Client: The target is a ParE toxin from Algoriphagus, the toxin of a type II parDE toxin-antitoxin system, and the binder is a nanobody.

Target sequence: MEFVWTYNASEEYIQILEYLEKKWSLRVANKFVQDVDEKLELLLTNYYTFQKVEEKKVQKFLINKHITLFYLVEGKKIVLLHFWNNSQDPNKLSL

Starting nanobody: EVQLVESGGGLVQAGGSLRLSCVASGIDIENSKLAWYRQPPGNERDWVATIGKFSILYADSVKGRFTVSRDNAKNTLYLQMNSLEPEDTATYYCWDYRNEIWGQGTLVTVSS

The two are predicted to dock like this:
């Protein structure tokens, strides 16, 4: 099982990281990096533990109170679609 | 006790290549999340790249030119820098997210 970072997910992650570091601090950016890693580890743990996977269905997973990860599973890949700011208009989300 | 030691910096012509090393002690680099940062003369540190268990991510300014890798047996993080430009001139640092530790830095100077 491996993670695949789409262009949108990668760009959104980088934008959040750069915003947090410049607007707030390296410590705040570091916390975001750690939050994402912890949640990705949980996704792998859940996959290996239950081995029940809804193929190609968009799913979401809260990273922290501000950011939601959208993803789907396709075979042995977890495809990261978006890192979404929860305060944005949900109708603007393109899946 | 965690330590990060960078090396491999130097003077290089524009268009050239250089490989930096960051030797770690007190942590297991295989399971660590690490980054390269750089500080151009007279400027703030800028993020360059991050390597973790699940991803390798690059700043737009270095995508396609720089490559991060690690050698777990040597507990060493590498930054391969190709197609260097004068704007890449900076002191390069490795950073450990977990322990919040910087290395001492290694200077890269790219001449035109």
């Amino acid at each position: 099982m491996e993670f695949v970072w789409t262009y949108n997910a990668s760009e959104e992650y980088i934008q959040i990281l750069e915003y947090l570091e410049k607007k707030w601090s390296l410590r705040v950016a570091n916390k975001f990096v750690q939050d994402v890693d912890e949640k990705l580890e949980l996704l792998l743990t859940n996959y290996y533990t239950f081995q029940k996977v809804e193929e190609k269905k968009v799913q979401k997973f809260l990273i922290n109170k501000h950011i939601t990860l959208f993803y789907l599973v396709e075979g042995k890949k977890i495809v990261l679609l978006h890192f979404w700011n929860n305060s944005q208009d949900p109708n603007k989300l393109s899946l | 006790e965690v330590q990060l030691v960078e090396s491999g910096g130097g003077l290089v012509q524009a268009g050239g290549s250089l490989r930096l090393s960051c030797v770690a002690s007190g942590i297991d680099i295989e399971n660590s999340k690490l980054a390269w940062y750089r500080q151009p003369p007279g400027n703030e540190r800028d993020w360059v790249a991050t390597i973790g268990k699940f991803s390798i991510l690059y700043a737009d300014s270095v995508k396609g030119r720089f490559t991060v890798s690690r050698d777990n047996a040597k507990n060493t993080l590498y930054l391969q820098m190709n197609s260097l430009e004068p704007e890449d001139t900076a002191t390069y640092y490795c950073w450990d997210y977990r322990n919040e530790i910087w290395g001492q830095g290694t200077l890269v100077t790219v001449s035109s």

What does the site look like?

Consultant: It is mostly helical surface, between target Y7 and L44, bordered by the strand residues F3 and W5. Numbering runs sequentially along each chain, nanobody included. Every structure and every effect on binding discussed here is predicted by computation, not measured.

Client: Each step is compared with the reference, the best design so far. Take L57K in the binder's CDR2, where leucine lies against target W5 and Y13.

Consultant: Predicted affinity is lower, and the variant has no reliable pose. Those aromatic rings probably suit a hydrocarbon neighbor better than a charged amine.

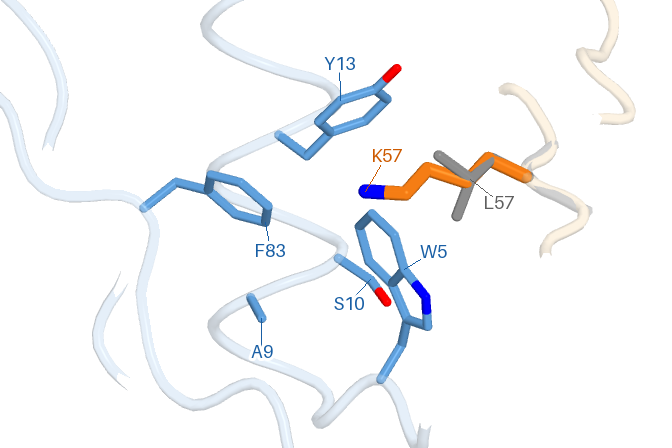
Close-up of L57K near target W5 and Y13, with the old side chain gray, the new one orange and target residues blue. The close-ups each come from a single predicted structure, whose polar contacts are dashed; the discussion ignores those that don't recur across predictions.

Client: In CDR3, binder Y97 rests on target N30 and V33, and its backbone hydrogen-bonds to N30. What about Y97Q?

Consultant: It is expected to hurt. The complex is too uncertain to read contacts from, but glutamine may be a poor cover for the nonpolar V33.

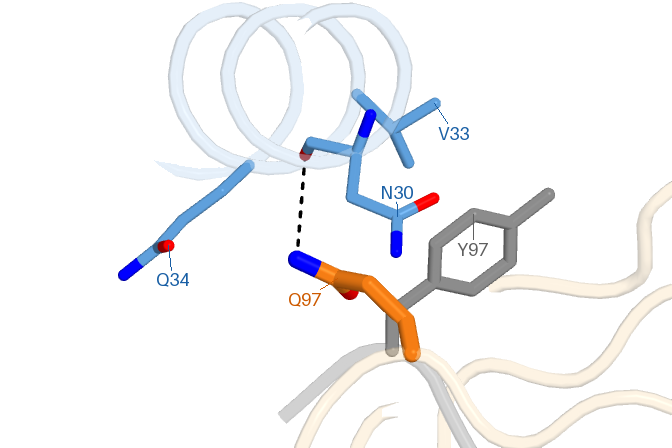
Y97Q beside target N30, V33 and Q34.

Client: And Y97H, which puts a different ring at that N30 and V33 contact?

Consultant: That is computed to be unfavorable too, with no dependable placement. A smaller, more polar ring apparently cannot stand in for tyrosine.

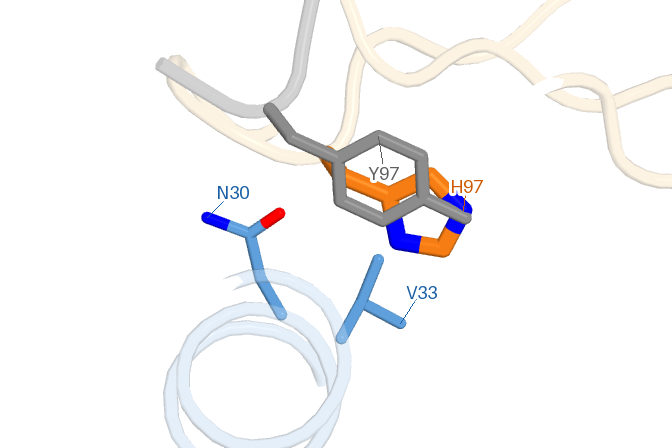
Y97H with target N30 and V33.

Client: Binder E100, also in CDR3, forms a salt bridge with target R27 and a hydrogen bond with N30. How does E100D fare?

Consultant: The modelled interface deteriorates, and the pose is uncertain. Aspartate keeps the charge but is one carbon shorter, so reach may be the problem.

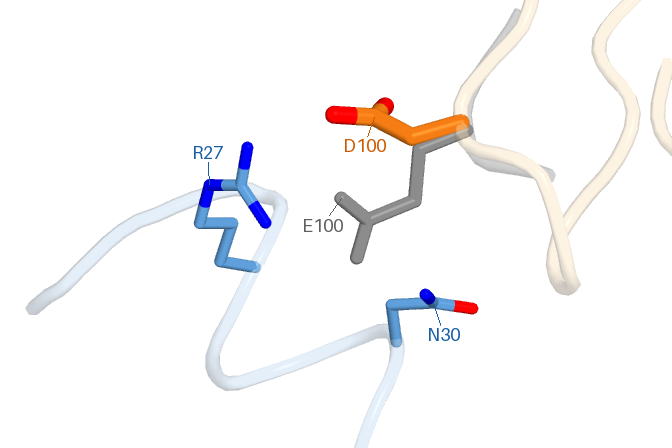
E100D near target R27 and N30.

Client: The next substitution is S55R in CDR2, where the binder's serine sits against target W5.

Consultant: It is predicted to be damaging, and no trustworthy complex emerges. A long, charged side chain may not fit beside the tryptophan.

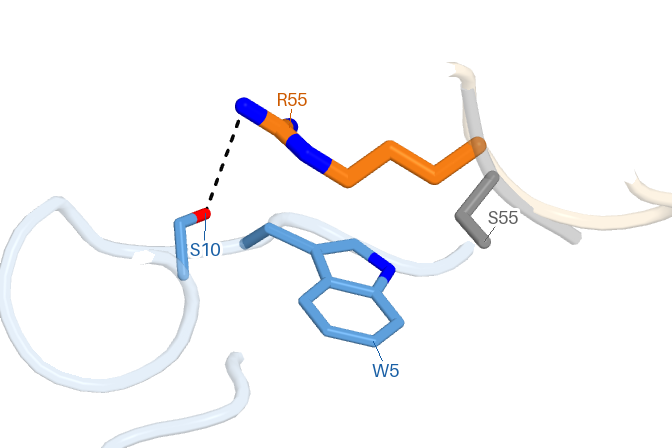
S55R alongside target W5 and S10.

Client: Its CDR2 neighbor F54 nestles among target F3, L40, E41 and L44. What does F54K do?

Consultant: Predicted affinity falls, with the binder's position left in doubt. Lysine could in principle pair with E41, but the rest of this patch is hydrophobic and likely favors the ring.

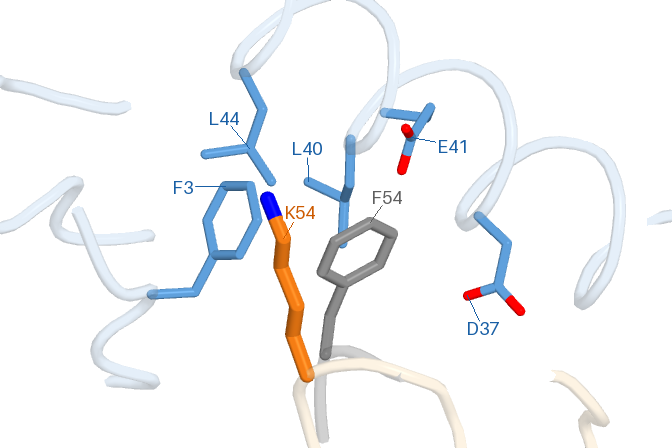
F54K among target F3, L40, E41 and L44.

Client: What if F54I presents a branched hydrocarbon to the same patch?

Consultant: That is also expected to hurt, again without a settled pose. Hydrophobicity alone seems insufficient, and phenylalanine's size and flat shape may matter.

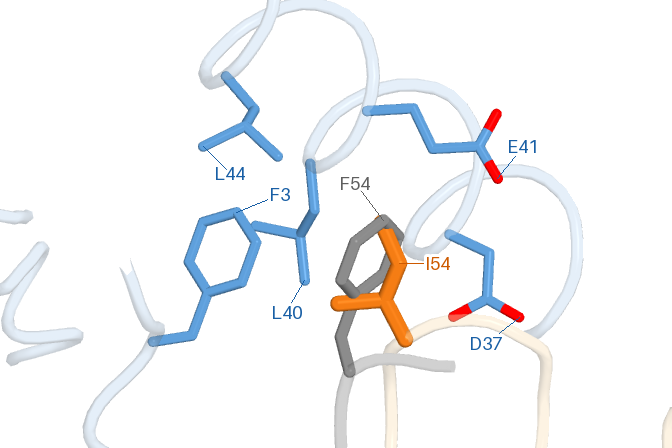
F54I facing target F3, L40, E41 and L44.

Client: Back in CDR3, Y97D replaces the tyrosine that meets target N30 and V33.

Consultant: The change is computed to be unfavorable, and its contacts cannot be assigned reliably. Like glutamine and histidine, aspartate offers less nonpolar surface, which suggests a shared cause.

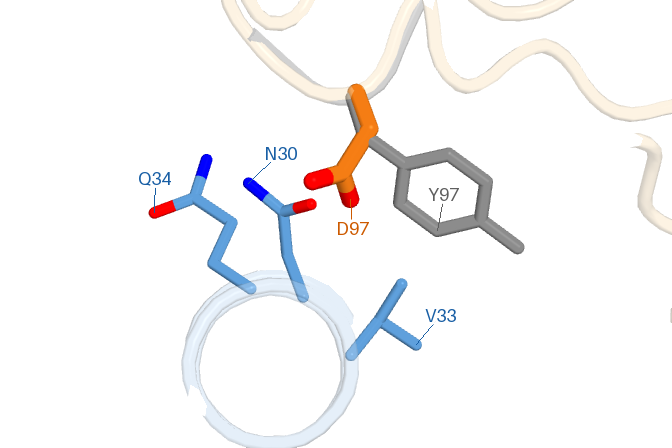
Y97D near target N30, V33 and Q34.

Client: How about S55Y, exchanging the serine next to target W5 for an aromatic?

Consultant: Predicted affinity is lower, and the docking is doubtful. Together with arginine, this suggests there is little room at binder position 55.

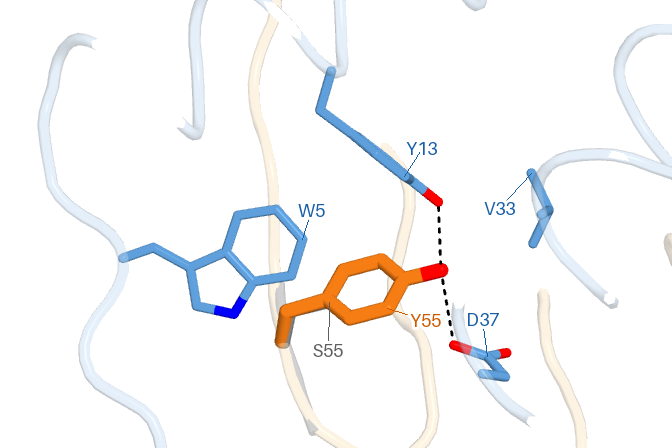
S55Y with target W5, Y13, V33 and D37.

Client: Binder W95 in CDR3 leans on target L26. What happens with W95R?

Consultant: The modelled interface improves, and this becomes the reference. R95 forms a salt bridge with target E21, plausibly a better use of the position than touching L26. Other contacts shift as well: binder D60 packs and hydrogen-bonds with target Y7, and binder Y97 reaches target L17. Binder K33 loses its packing and salt bridge with target D37, and binder Y37 leaves E21.

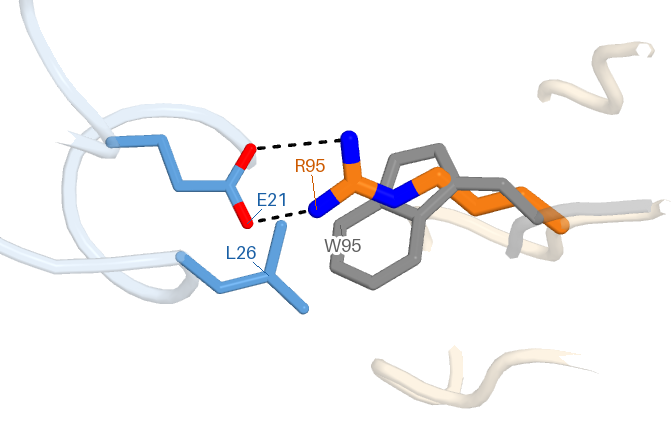
W95R near target E21 and L26.

Client: With R95 in place, S55Y comes up again, at the serine still touching target W5.

Consultant: Here it is predicted to be severely damaging, and no credible pose remains. The new arginine does not appear to make space for a bulky residue at 55.

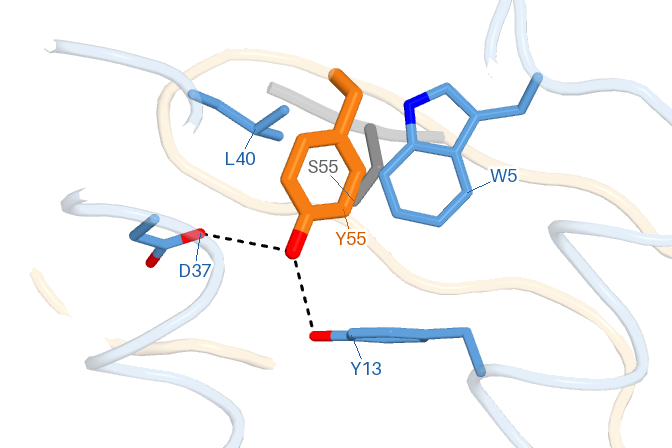
S55Y beside target W5, Y13, D37 and L40.

Client: Binder R98 in CDR3 only grazes target N30. What does R98Q change?

Consultant: It is predicted to be tolerated, with essentially no difference, so the reference stays. Q98 settles against N30, while binder D60 loses its hydrogen bond to target Y7. The arginine probably contributes little.

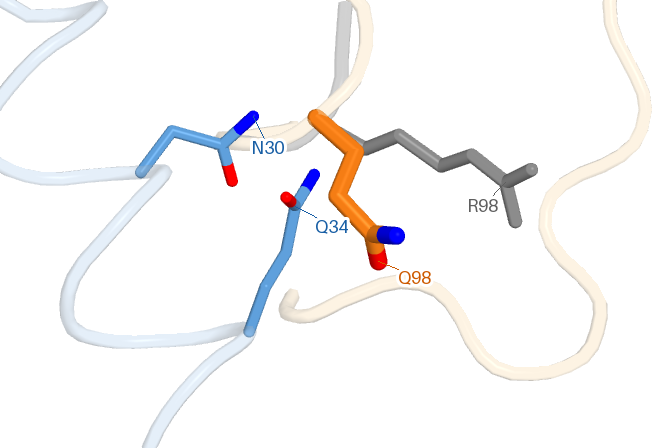
R98Q with target N30 and Q34.

Client: Binder F54 now contacts target F3, D37, L40, E41 and L44, with a backbone hydrogen bond to W5. What about F54M?

Consultant: The modelled interface deteriorates. Methionine keeps the backbone bond and most of the packing but misses L44, and binder K33 regains its salt bridge with D37. A flexible chain probably fills this patch less well than a ring.

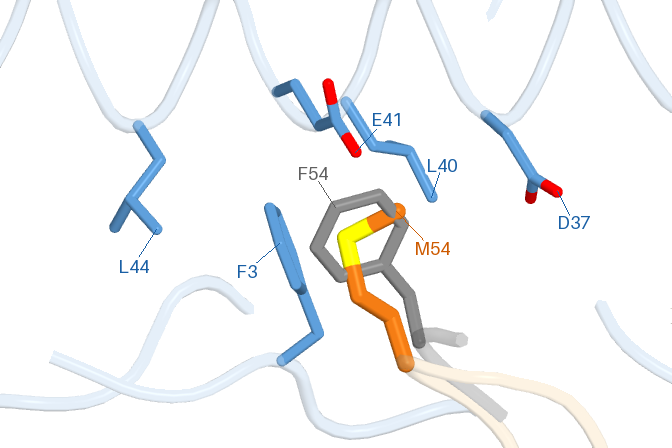
F54M among target F3, D37, L40, E41 and L44.

Client: In CDR1, binder K33 lies against target Y13 and V33 and hydrogen-bonds to Y13. How does K33T do?

Consultant: Predicted affinity is much higher, and T33 joins R95 in the reference. Threonine touches only target V33, so the contacts alone do not explain the gain. Possibly a compact residue spares the cost of burying lysine's charge in a tight space.

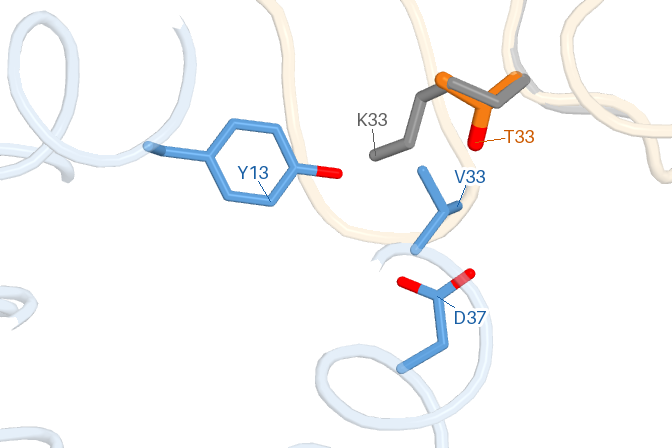
K33T near target Y13, V33 and D37.

Client: Then T33S removes a methyl group from the threonine resting on target V33.

Consultant: That is computed to be unfavorable. Serine hydrogen-bonds to target D37 but leaves V33. Binder L57 picks up target I14, and binder R95 and Y97 engage target N30, while binder D60 stops packing on target Y7. The lost methyl contact may outweigh the additions in this setting.

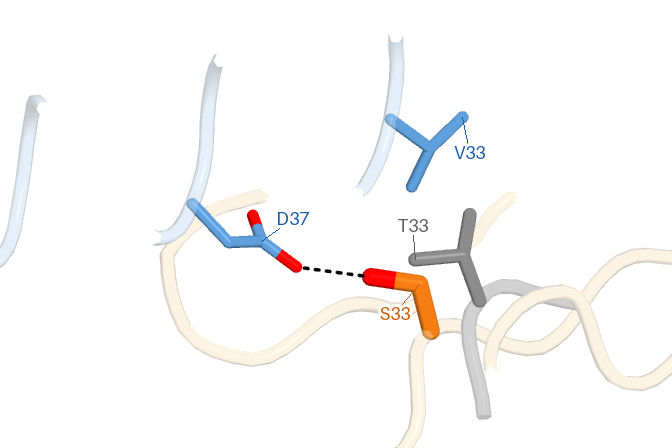
T33S with target V33 and D37.

Client: What about F54R, at the phenylalanine that spans target F3, D37, L40, E41 and L44?

Consultant: It is expected to hurt. R54 keeps the backbone bond to W5 and forms a salt bridge with E41, but no longer packs against D37 or L40. Binder K53 loses its own bridge to E41, so the arginine seems to trade one charge pair for another while giving up hydrophobic contact.

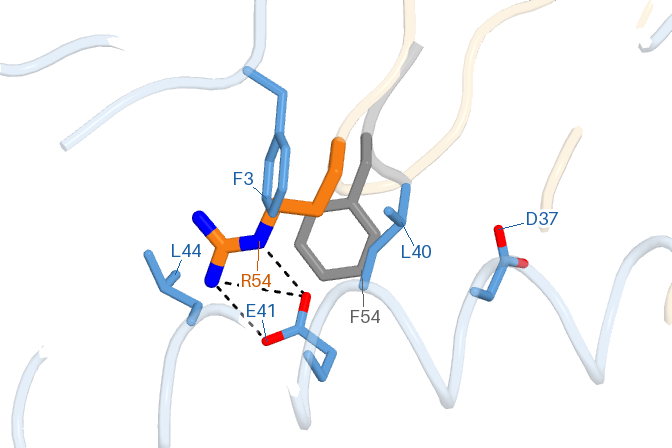
F54R facing target F3, D37, L40, E41 and L44.

Client: R98W places tryptophan where the binder's arginine just brushes target N30.

Consultant: This is predicted to be advantageous, and W98 is carried into the reference. It lies along target Q34, D37 and E38 and hydrogen-bonds to D37. Binder T33, R95 and the Y97 backbone gain hydrogen bonds to target D37, N30 and Q34 respectively, although binder F54 lets go of D37 and L44, and binder E100 of R27. The broad indole likely covers helix surface that arginine and glutamine leave open.

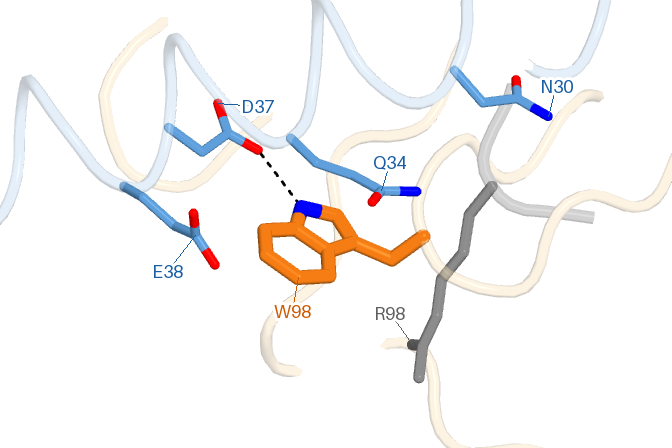
R98W beside target N30, Q34, D37 and E38.

Client: Binder T33 now both touches target V33 and hydrogen-bonds to D37. What does T33S do alongside W98?

Consultant: Predicted affinity is about the same, and the reference keeps threonine. Serine holds the D37 bond and loses V33, while binder K53 and F54 gain packing on D37, and F54 recovers target L44. Those gains may compensate, so the methyl's value seems to depend on its surroundings.

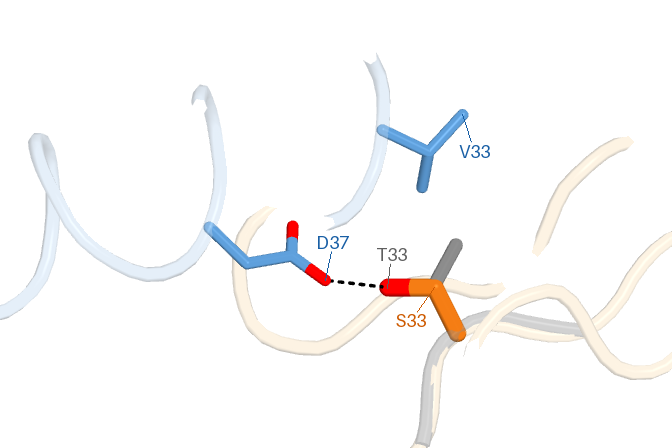
T33S near target V33 and D37.

Client: Which design comes out best overall?

Consultant: The one carrying K33T, W95R and R98W. Its predicted affinity is far higher than the starting nanobody's, and its interface is modelled with confidence.

Final nanobody: EVQLVESGGGLVQAGGSLRLSCVASGIDIENSTLAWYRQPPGNERDWVATIGKFSILYADSVKGRFTVSRDNAKNTLYLQMNSLEPEDTATYYCRDYWNEIWGQGTLVTVSS

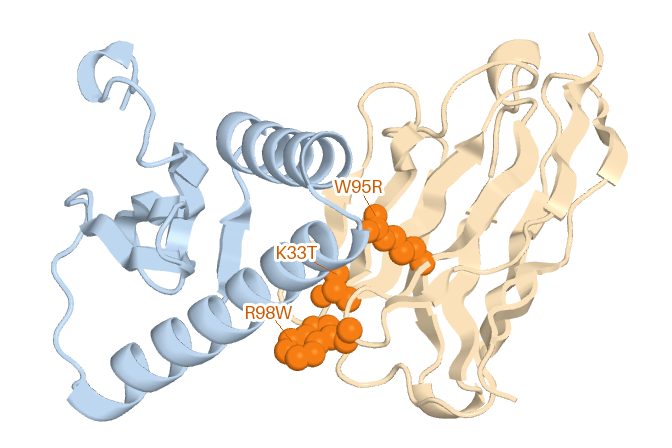
The whole final complex, with the target pale blue, the binder pale orange and the side chains that differ from the start as orange spheres.

Client: So what does this target want from a binder?

Consultant: The predictions favor hydrophobic contact near the strand. That means phenylalanine at binder 54 against target F3 and L40, leucine at 57 against W5 and Y13, and a small serine at 55 between them.

Along the helices, they favor large aromatics in CDR3: tyrosine at binder 97 over target L17 and V33, and tryptophan at 98 over Q34, D37 and E38. Binder 33 does best with a compact hydroxyl residue near target V33 and D37, with threonine the safer choice. Binder R95 and K53 supply positive charges for target E21 and E41, though K53 itself is never varied.

The predictions argue against lysine at binder 33 or 57, bulk at 55, smaller polar residues at 97, and shortening the glutamate at 100. They also disfavor exchanging the ring at 54 for an aliphatic or charged chain, even one that makes a salt bridge.